# Aromatic and Loop Contacts Between a Nanobody and a Cupin Domain-Containing Protein

The target was a cupin domain-containing protein from the Terrabacteria group, and the binder was a nanobody.

Target sequence: MDAPRKIDLMLDSGPERGPVYETDPMQIMRIRLQPGESLPFHKANSNVLLVPLTGTLQFEEESGEKHIVEHGEALEVAFQTPMLVSNPGEELLTFLVLKTPHPKVMGDEG

Starting nanobody sequence: QVQLVESGGGSVQAGGSLRLSCAASGSISSIYLLGWFRQAPGKEREGVAALIRKYEYTYYADSVKGRFTVSLDNAKNTVYLQMNSLKPEDTALYYCAADRSPIVSPFREEYYDYWGQGTQVTVSA

Modelled complex:
Amino acid sequence: MDAPRKIDLMLDSGPERGPVYETDPMQIMRIRLQPGESLPFHKANSNVLLVPLTGTLQFEEESGEKHIVEHGEALEVAFQTPMLVSNPGEELLTFLVLKTPHPKVMGDEG
Amino acid sequence: QVQLVESGGGSVQAGGSLRLSCAASGSISSIYLLGWFRQAPGKEREGVAALIRKYEYTYYADSVKGRFTVSLDNAKNTVYLQMNSLKPEDTALYYCAADRSPIVSPFREEYYDYWGQGTQVTVSA
């Protein structure tokens, strides 16, 4: 029952944005962006790590400063930071958003 | 405990459609993933489609994408598999299964705790 379990992070199916893992202390989302695509502008709903699995991730700060994140790297983004995330490359970007704590405890107006 | 009962199986000619139903009862509030698996004669059981109950996100095997649709009726605690453009290779015993873990591994049958008894789908040429 409590044996280790694998998570299928690279499934060809499933939503372009959706969970792959949830526990009370954390949520992990998987996001896929085609070349040139961007996420809708939003603010981080928890403290997050952005972890590319394939492709190249671009994060743009409010200042206009850009950060390029490759596989093997992760970017730390604090709660409520405005986020502009895009795929500047020519291949599919698949990345994880590791959220801790789980967004449900961050006090959304909800 | 969770009980799953499939229905809606039958025989159709290639190109036809069927809708399978899986009624869930018992401790259903704990279900995270609902999946459809199938086993053709002489083959290993394989995942077909799955759905996260909480968000209703869906997952499909490549062999059925565009032809099958999984959906959920929360009021009836029933998951459906709409099968269109059926082919003889879709002939199999179809199972509904449920997993309580919030881990998205939709086609790993060994992670599913609860299974129905299956409903037969036969597609003739």

Both the structures and the verdicts on binding below were computed, the verdicts from interface scores on predicted complexes, and nothing was measured. Residues are numbered sequentially along each chain, not by an antibody scheme.

## The E22 and K6 contacts

The first variant changed Y to W at position 55, in CDR2 of the nanobody. It was expected to be a much weaker binder than the starting design, which therefore remained the working design. Y55 had lain against P19 and E22 of the target and hydrogen-bonded to E22. With W55 the model gave no reliable placement, so no new contacts can be compared. The larger indole may not have fitted where the phenol did.

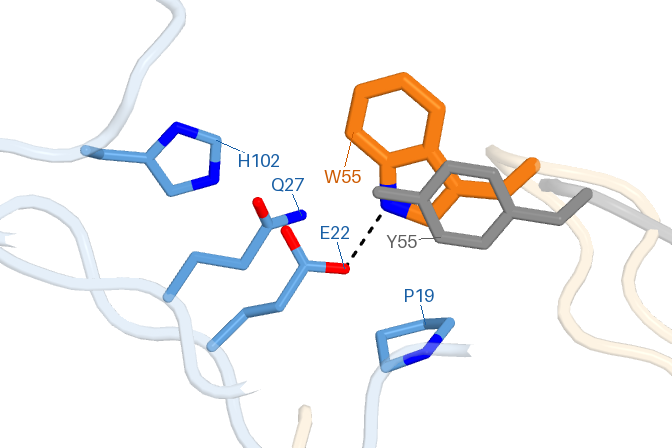
Close-up of Y55W, with the old side chain in gray, the new one in orange and target residues P19, E22, Q27 and H102 in blue. Only one of the repeated predictions is pictured each time, with dashes for its possible hydrogen bonds; the text goes by what most predictions agree on, which may be fewer bonds.

The next variant carried S to E at position 105, in CDR3. The calculation disfavored it, and the working design stayed as it was. The S105 side chain had hydrogen-bonded to the backbone of target K6. E105 reached further, touching K6, I7 and D8 and hydrogen-bonding to the backbone of D8, while I52 gained contact with P19. However, the salt bridge between binder R108 and target D8 disappeared. An added acid beside D8 probably suited this spot poorly.

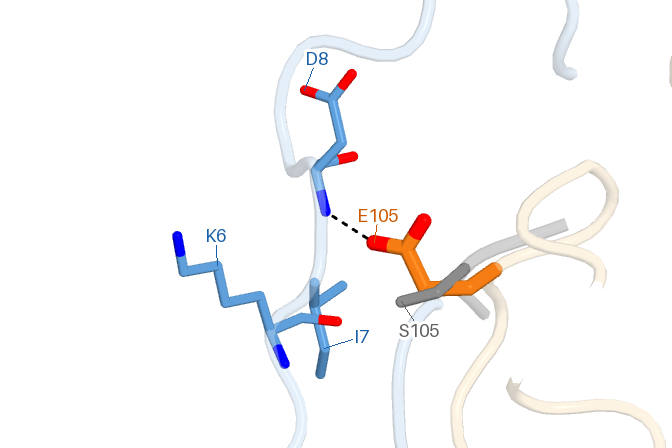
Close-up of S105E with target residues K6, I7 and D8.

In CDR1, a swap of Y to D at position 32 followed. Predicted binding was reduced, and the swap was not kept. Y32 had hydrogen-bonded to target E22, whereas D32 made no lasting contact with the target. Nearby, Y55 no longer packed against E22, and P102 lost its backbone pairing with the same residue. Repulsion between two acids, D32 and E22, is a likely reason.

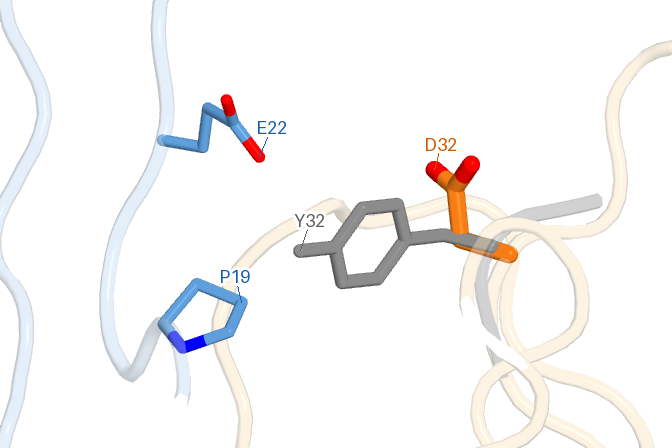
Close-up of Y32D with target residues P19 and E22.

## The R5, L11 and S13 contacts

Position 111, late in CDR3, was changed from Y to E. This variant was predicted to bind more weakly, leaving the working design in place. Y111 had rested on target R5, hydrogen-bonded to it through its own backbone, and used its side chain to hydrogen-bond to the backbone of K6. E111 kept both R5 contacts and added a salt bridge to R5, but lost the bond to K6. S101 and F107 also gained contacts, with R5 and L11 respectively. The new charge pairing apparently did not make up for the lost tyrosine.

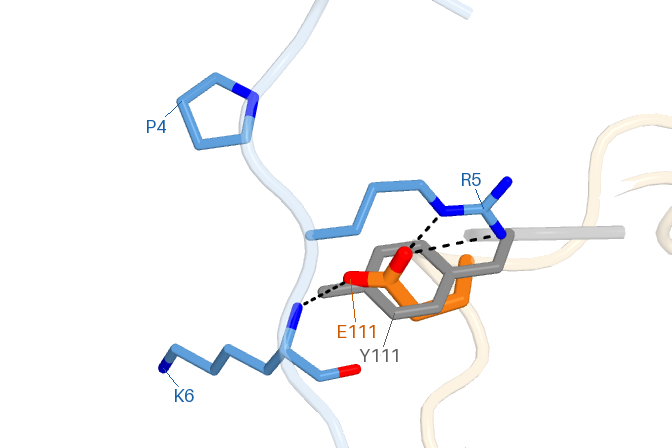
Close-up of Y111E with target residues P4, R5 and K6.

Another CDR3 variant exchanged P for I at position 106. It was expected to be a far weaker binder and was set aside. P106 had sat against target L11. Isoleucine is also hydrophobic, yet the complex was no longer modelled with confidence, so the contacts cannot show what failed. One possibility is that the loop relied on the rigidity of proline.

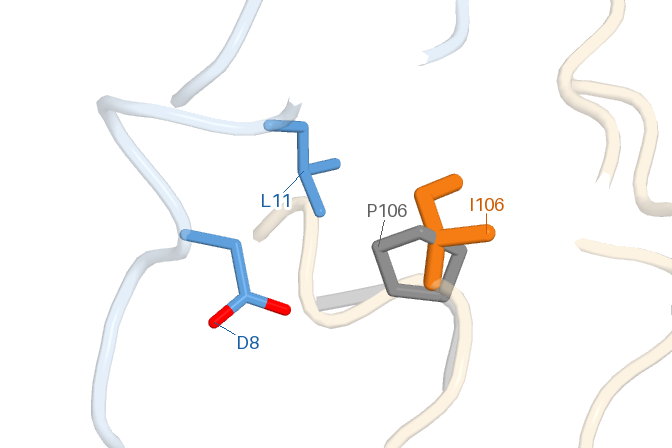
Close-up of P106I with target residues D8 and L11.

Position 111 was then changed from Y to L. Predicted binding fell sharply, and the working design again stood. Leucine could still offer a greasy surface to R5, but it has neither the aromatic ring nor the hydroxyl of Y111, and so could not replace the side-chain hydrogen bond to the K6 backbone. That loss may have mattered, though the model found no dependable pose from which to check.

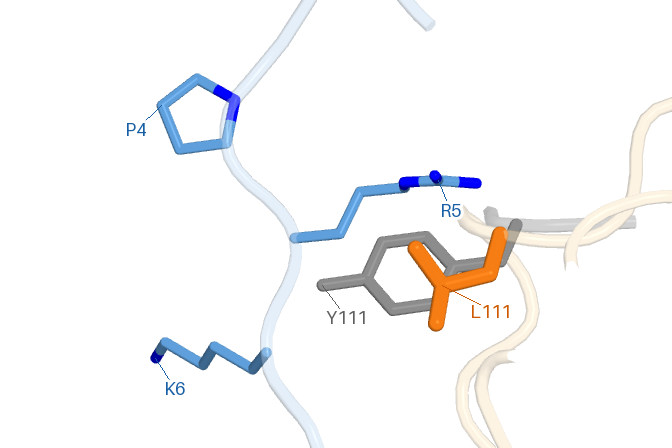
Close-up of Y111L with target residues P4, R5 and K6.

A swap of Y to H at position 59, in CDR2, came next. The calculation disfavored this variant, and it was not carried forward. Y59 had spread across target L11, S13, G14 and P15. H59 kept S13 and G14 and gained hydrogen bonds to S13 and to the backbone of G14, but its contacts with L11 and P15 were gone. Elsewhere, K54 formed a salt bridge with E22, while Y60 lost its backbone hydrogen bond to S13. The smaller, more polar ring probably covered this loop less well.

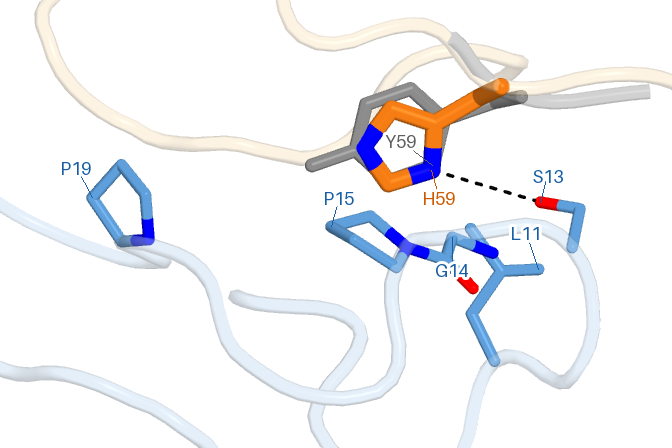
Close-up of Y59H with target residues L11, S13, G14, P15 and P19.

Position 111 was next given a positive charge, by a swap of Y to R. The variant was predicted to bind more weakly, and the working design did not change. R111 still lay against target R5, but both hydrogen bonds made by Y111 were lost, as was the salt bridge from binder D99 to R5. Placing one arginine beside another likely introduced repulsion.

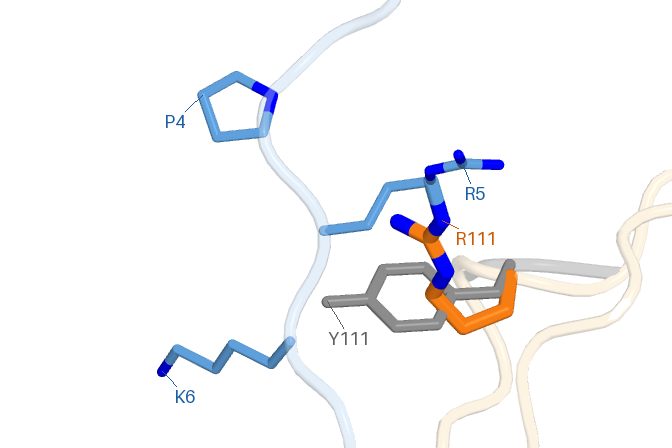
Close-up of Y111R with target residues P4, R5 and K6.

Back in CDR2, Y was changed to K at position 59. This was expected to be a much weaker binder, so Y59 was retained. The tyrosine's broad contact with L11, S13, G14 and P15 had no counterpart, because the variant gave no trustworthy pose. A flexible, charged chain seems a poor substitute for an aromatic ring over this largely uncharged stretch.

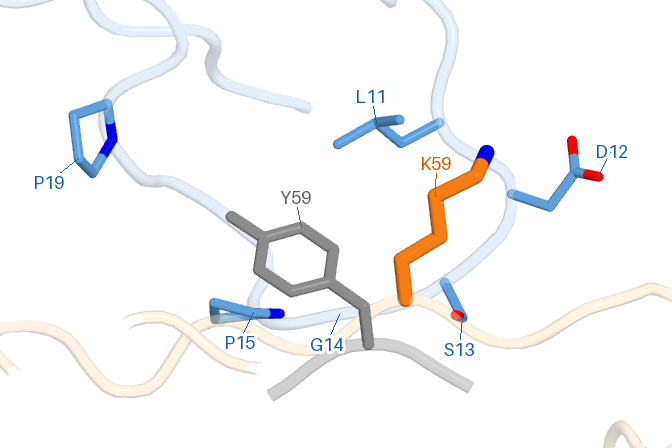
Close-up of Y59K with target residues L11, D12, S13, G14, P15 and P19.

## The E22, K6 and V20 contacts

Y to F at position 55 removed only a hydroxyl group. Predicted binding was nonetheless reduced, and the swap was dropped. F55 still packed against target P19 and E22, as Y55 had, but the hydrogen bond to E22 was gone. With no other contact change recorded, that lost bond is the most likely reason.

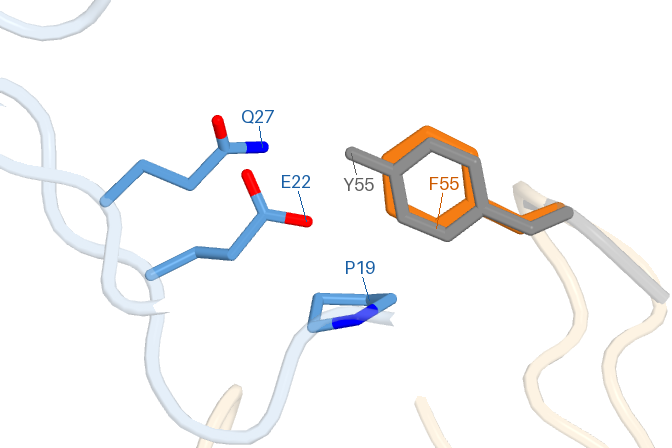
Close-up of Y55F with target residues P19, E22 and Q27.

At position 105, S was changed to A. The variant was disfavored by the calculation, and S105 stayed in the working design. Alanine is close to serine in size but cannot form a side-chain hydrogen bond, so the link to the K6 backbone was lost. Only faint contact with K6 and D8 remained, which plausibly accounts for the result.

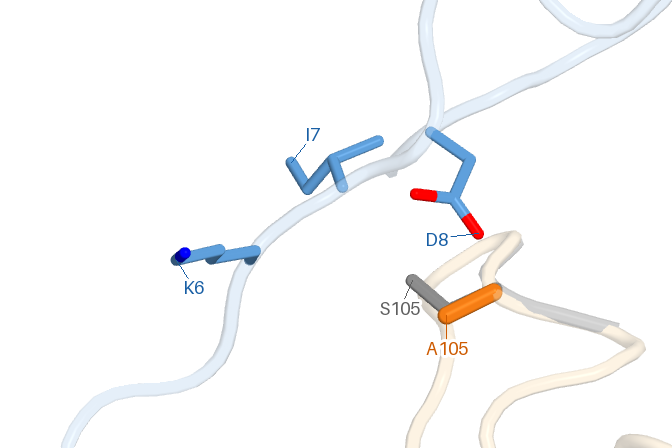
Close-up of S105A with target residues K6, I7 and D8.

The CDR3 swap of V to F at position 104 followed. It was expected to bind far more weakly, and the valine was kept. V104 had paired through its backbone with target D8 and V20 and packed against V20. No confident arrangement emerged with F104. The phenyl ring may simply have been too large for the space valine occupied.

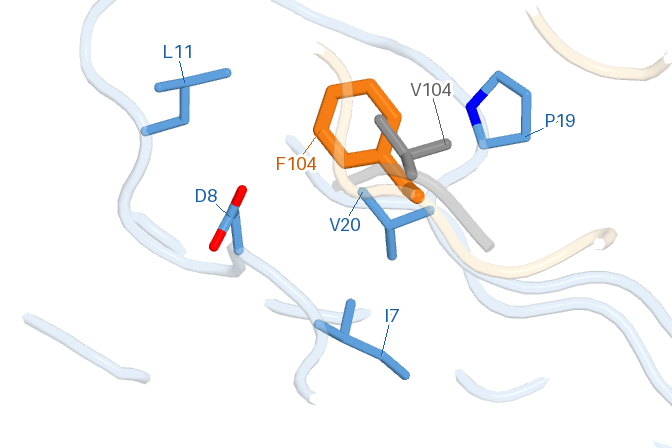
Close-up of V104F with target residues I7, D8, L11, P19 and V20.

## The R5 and P19 contacts

S was changed to G at position 101, in CDR3. This variant was predicted to bind more tightly, and it became the working design. S101 had made only marginal contact with target R5, whereas G101 formed a backbone hydrogen bond to it. Around it, F107 gained contact with L11, and P102 shifted its packing from E22 to T23. Glycine, with no side chain, may have let the loop settle closer.

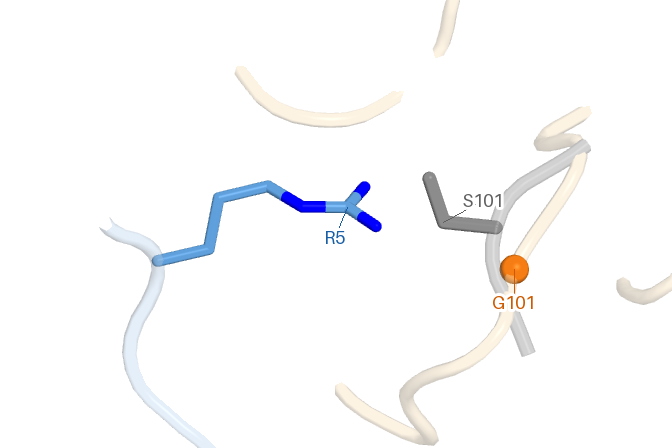
Close-up of S101G with target residue R5.

On that background, I was changed to L at position 52, in CDR2. Predicted binding was improved again, and the double variant became the working design. Both I52 and L52 packed against target P19, and no other contact change was listed. The contacts therefore do not explain the gain; the two side chains differ only in shape, which may have given a slightly better fit.

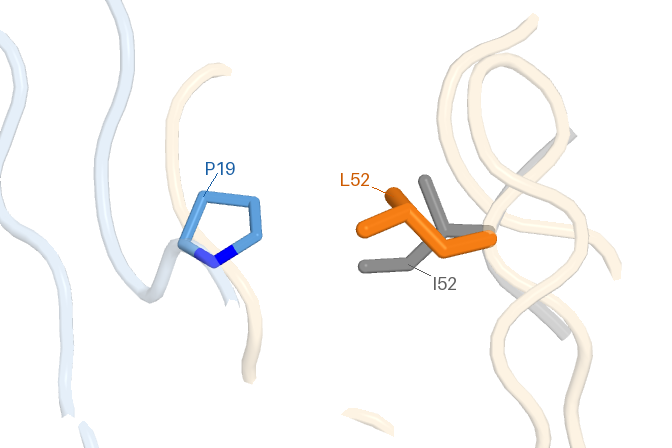
Close-up of I52L with target residue P19.

Position 111 then received an acid shorter than glutamate, through a swap of Y to D. The result was expected to be a weaker binder, and the working design was left alone. D111 still touched target R5, but the side-chain hydrogen bond from Y111 to the K6 backbone was lost, and so was the salt bridge between R108 and D8. The small acid evidently did not replace what the larger aromatic side chain had supplied.

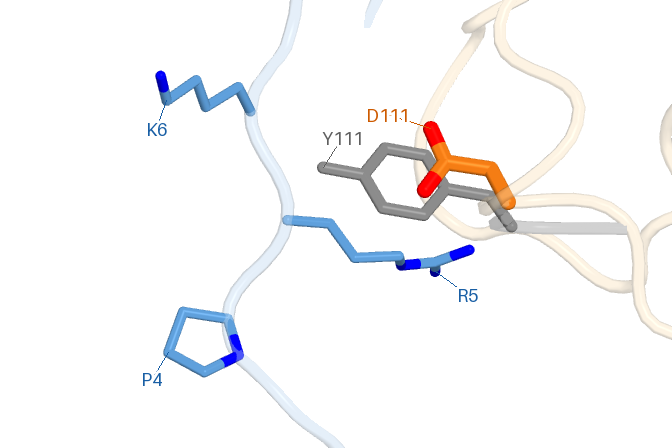
Close-up of Y111D with target residues P4, R5 and K6.

## The V20, S13 and E22 contacts

A swap of V to Y at position 104 put another large ring at this CDR3 site. Predicted binding dropped steeply, and V104 was retained. Y104 kept the backbone pairing and packing with target V20 and even added contacts with I7 and L11. In exchange, Y32 lost its hydrogen bond to E22, L52 its contact with P19, and Y55 its packing on E22. The added bulk probably displaced neighboring parts of the interface.

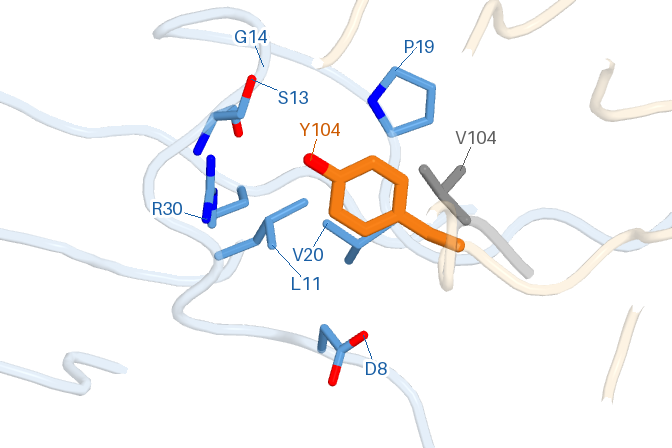
Close-up of V104Y with target residues D8, L11, S13, G14, P19, V20 and R30.

Y to K at position 59 was tried again, now with G101 and L52 present. It was once more expected to be a much weaker binder, and was rejected. Y59 had still covered L11, S13, G14 and P15, and again no reliable pose was obtained with lysine. The two improved positions did not offset the loss of the aromatic ring.

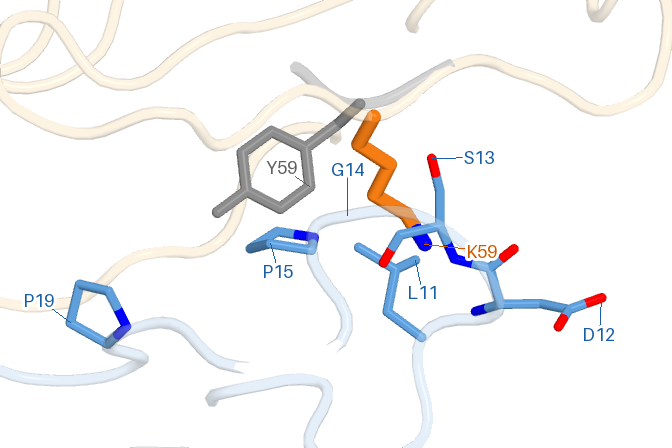
Close-up of Y59K, laid onto the earlier design's pose, with target residues L11, D12, S13, G14, P15 and P19.

Y to F at position 55 was also repeated on this background. The calculation disfavored it as before, and the working design was unchanged. F55 packed only against target P19, having lost both the packing on E22 and the hydrogen bond to it. This again suggests that the hydroxyl was useful.

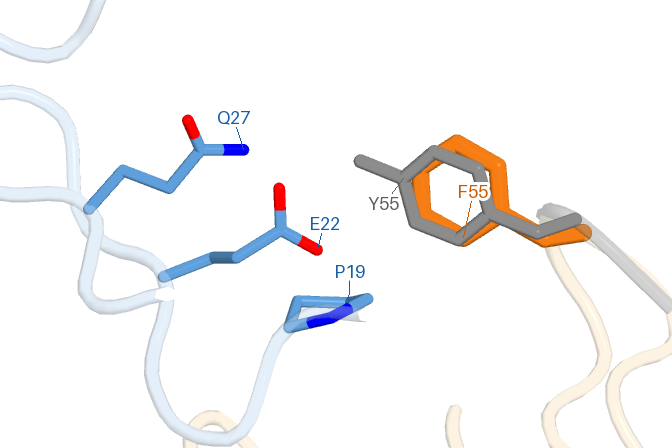
Close-up of Y55F with target residues P19, E22 and Q27.

The best design was therefore the starting nanobody with G at position 101 and L at position 52. It was predicted to bind much more tightly than the starting design.

Final nanobody sequence: QVQLVESGGGSVQAGGSLRLSCAASGSISSIYLLGWFRQAPGKEREGVAALLRKYEYTYYADSVKGRFTVSLDNAKNTVYLQMNSLKPEDTALYYCAADRGPIVSPFREEYYDYWGQGTQVTVSA

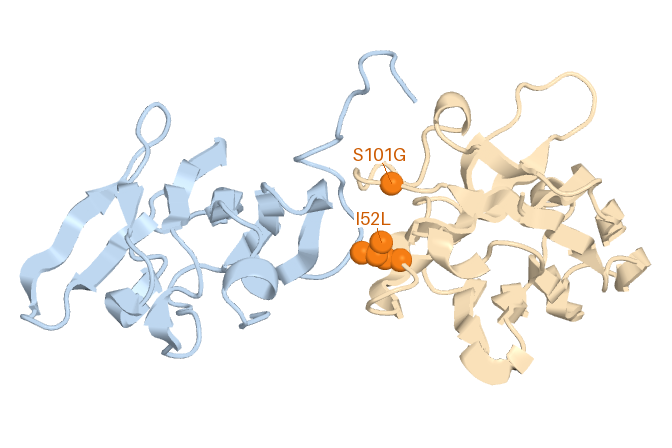
The whole final complex, with the target in pale blue, the binder in pale orange and the side chains that differ from the start as orange spheres.

## What this target wants from a binder

The predictions favor tyrosine at several binder positions. At 55, the ring should lie against P19 while the hydroxyl serves E22: phenylalanine was weaker on both backgrounds, and tryptophan was much weaker. At 59, a broad aromatic side chain suits the loop from L11 to P15, where histidine was weaker and lysine much weaker. At 111, tyrosine pairs contact with R5 and a hydrogen bond to the K6 backbone, and neither acids, arginine nor leucine replaced it. Tyrosine also suits position 32, facing E22, although aspartate was the only alternative tried.

The rest of CDR3 appears to need compact residues. Valine at 104 fits beside V20, and both larger aromatics were much weaker. Serine at 105 is small yet able to hydrogen-bond, and neither alanine nor glutamate matched it. Proline at 106 is favored over isoleucine, the only replacement tested. Glycine at 101 is favored over serine, perhaps because it lets the backbone reach R5. Leucine at 52 is favored over isoleucine against P19, for reasons the contacts leave open.

What the predictions advise against is an acid facing E22 or D8, a positive charge beside R5, and extra bulk next to V20. They also caution that a new salt bridge or hydrogen bond is no guarantee of improvement if it costs an established aromatic contact.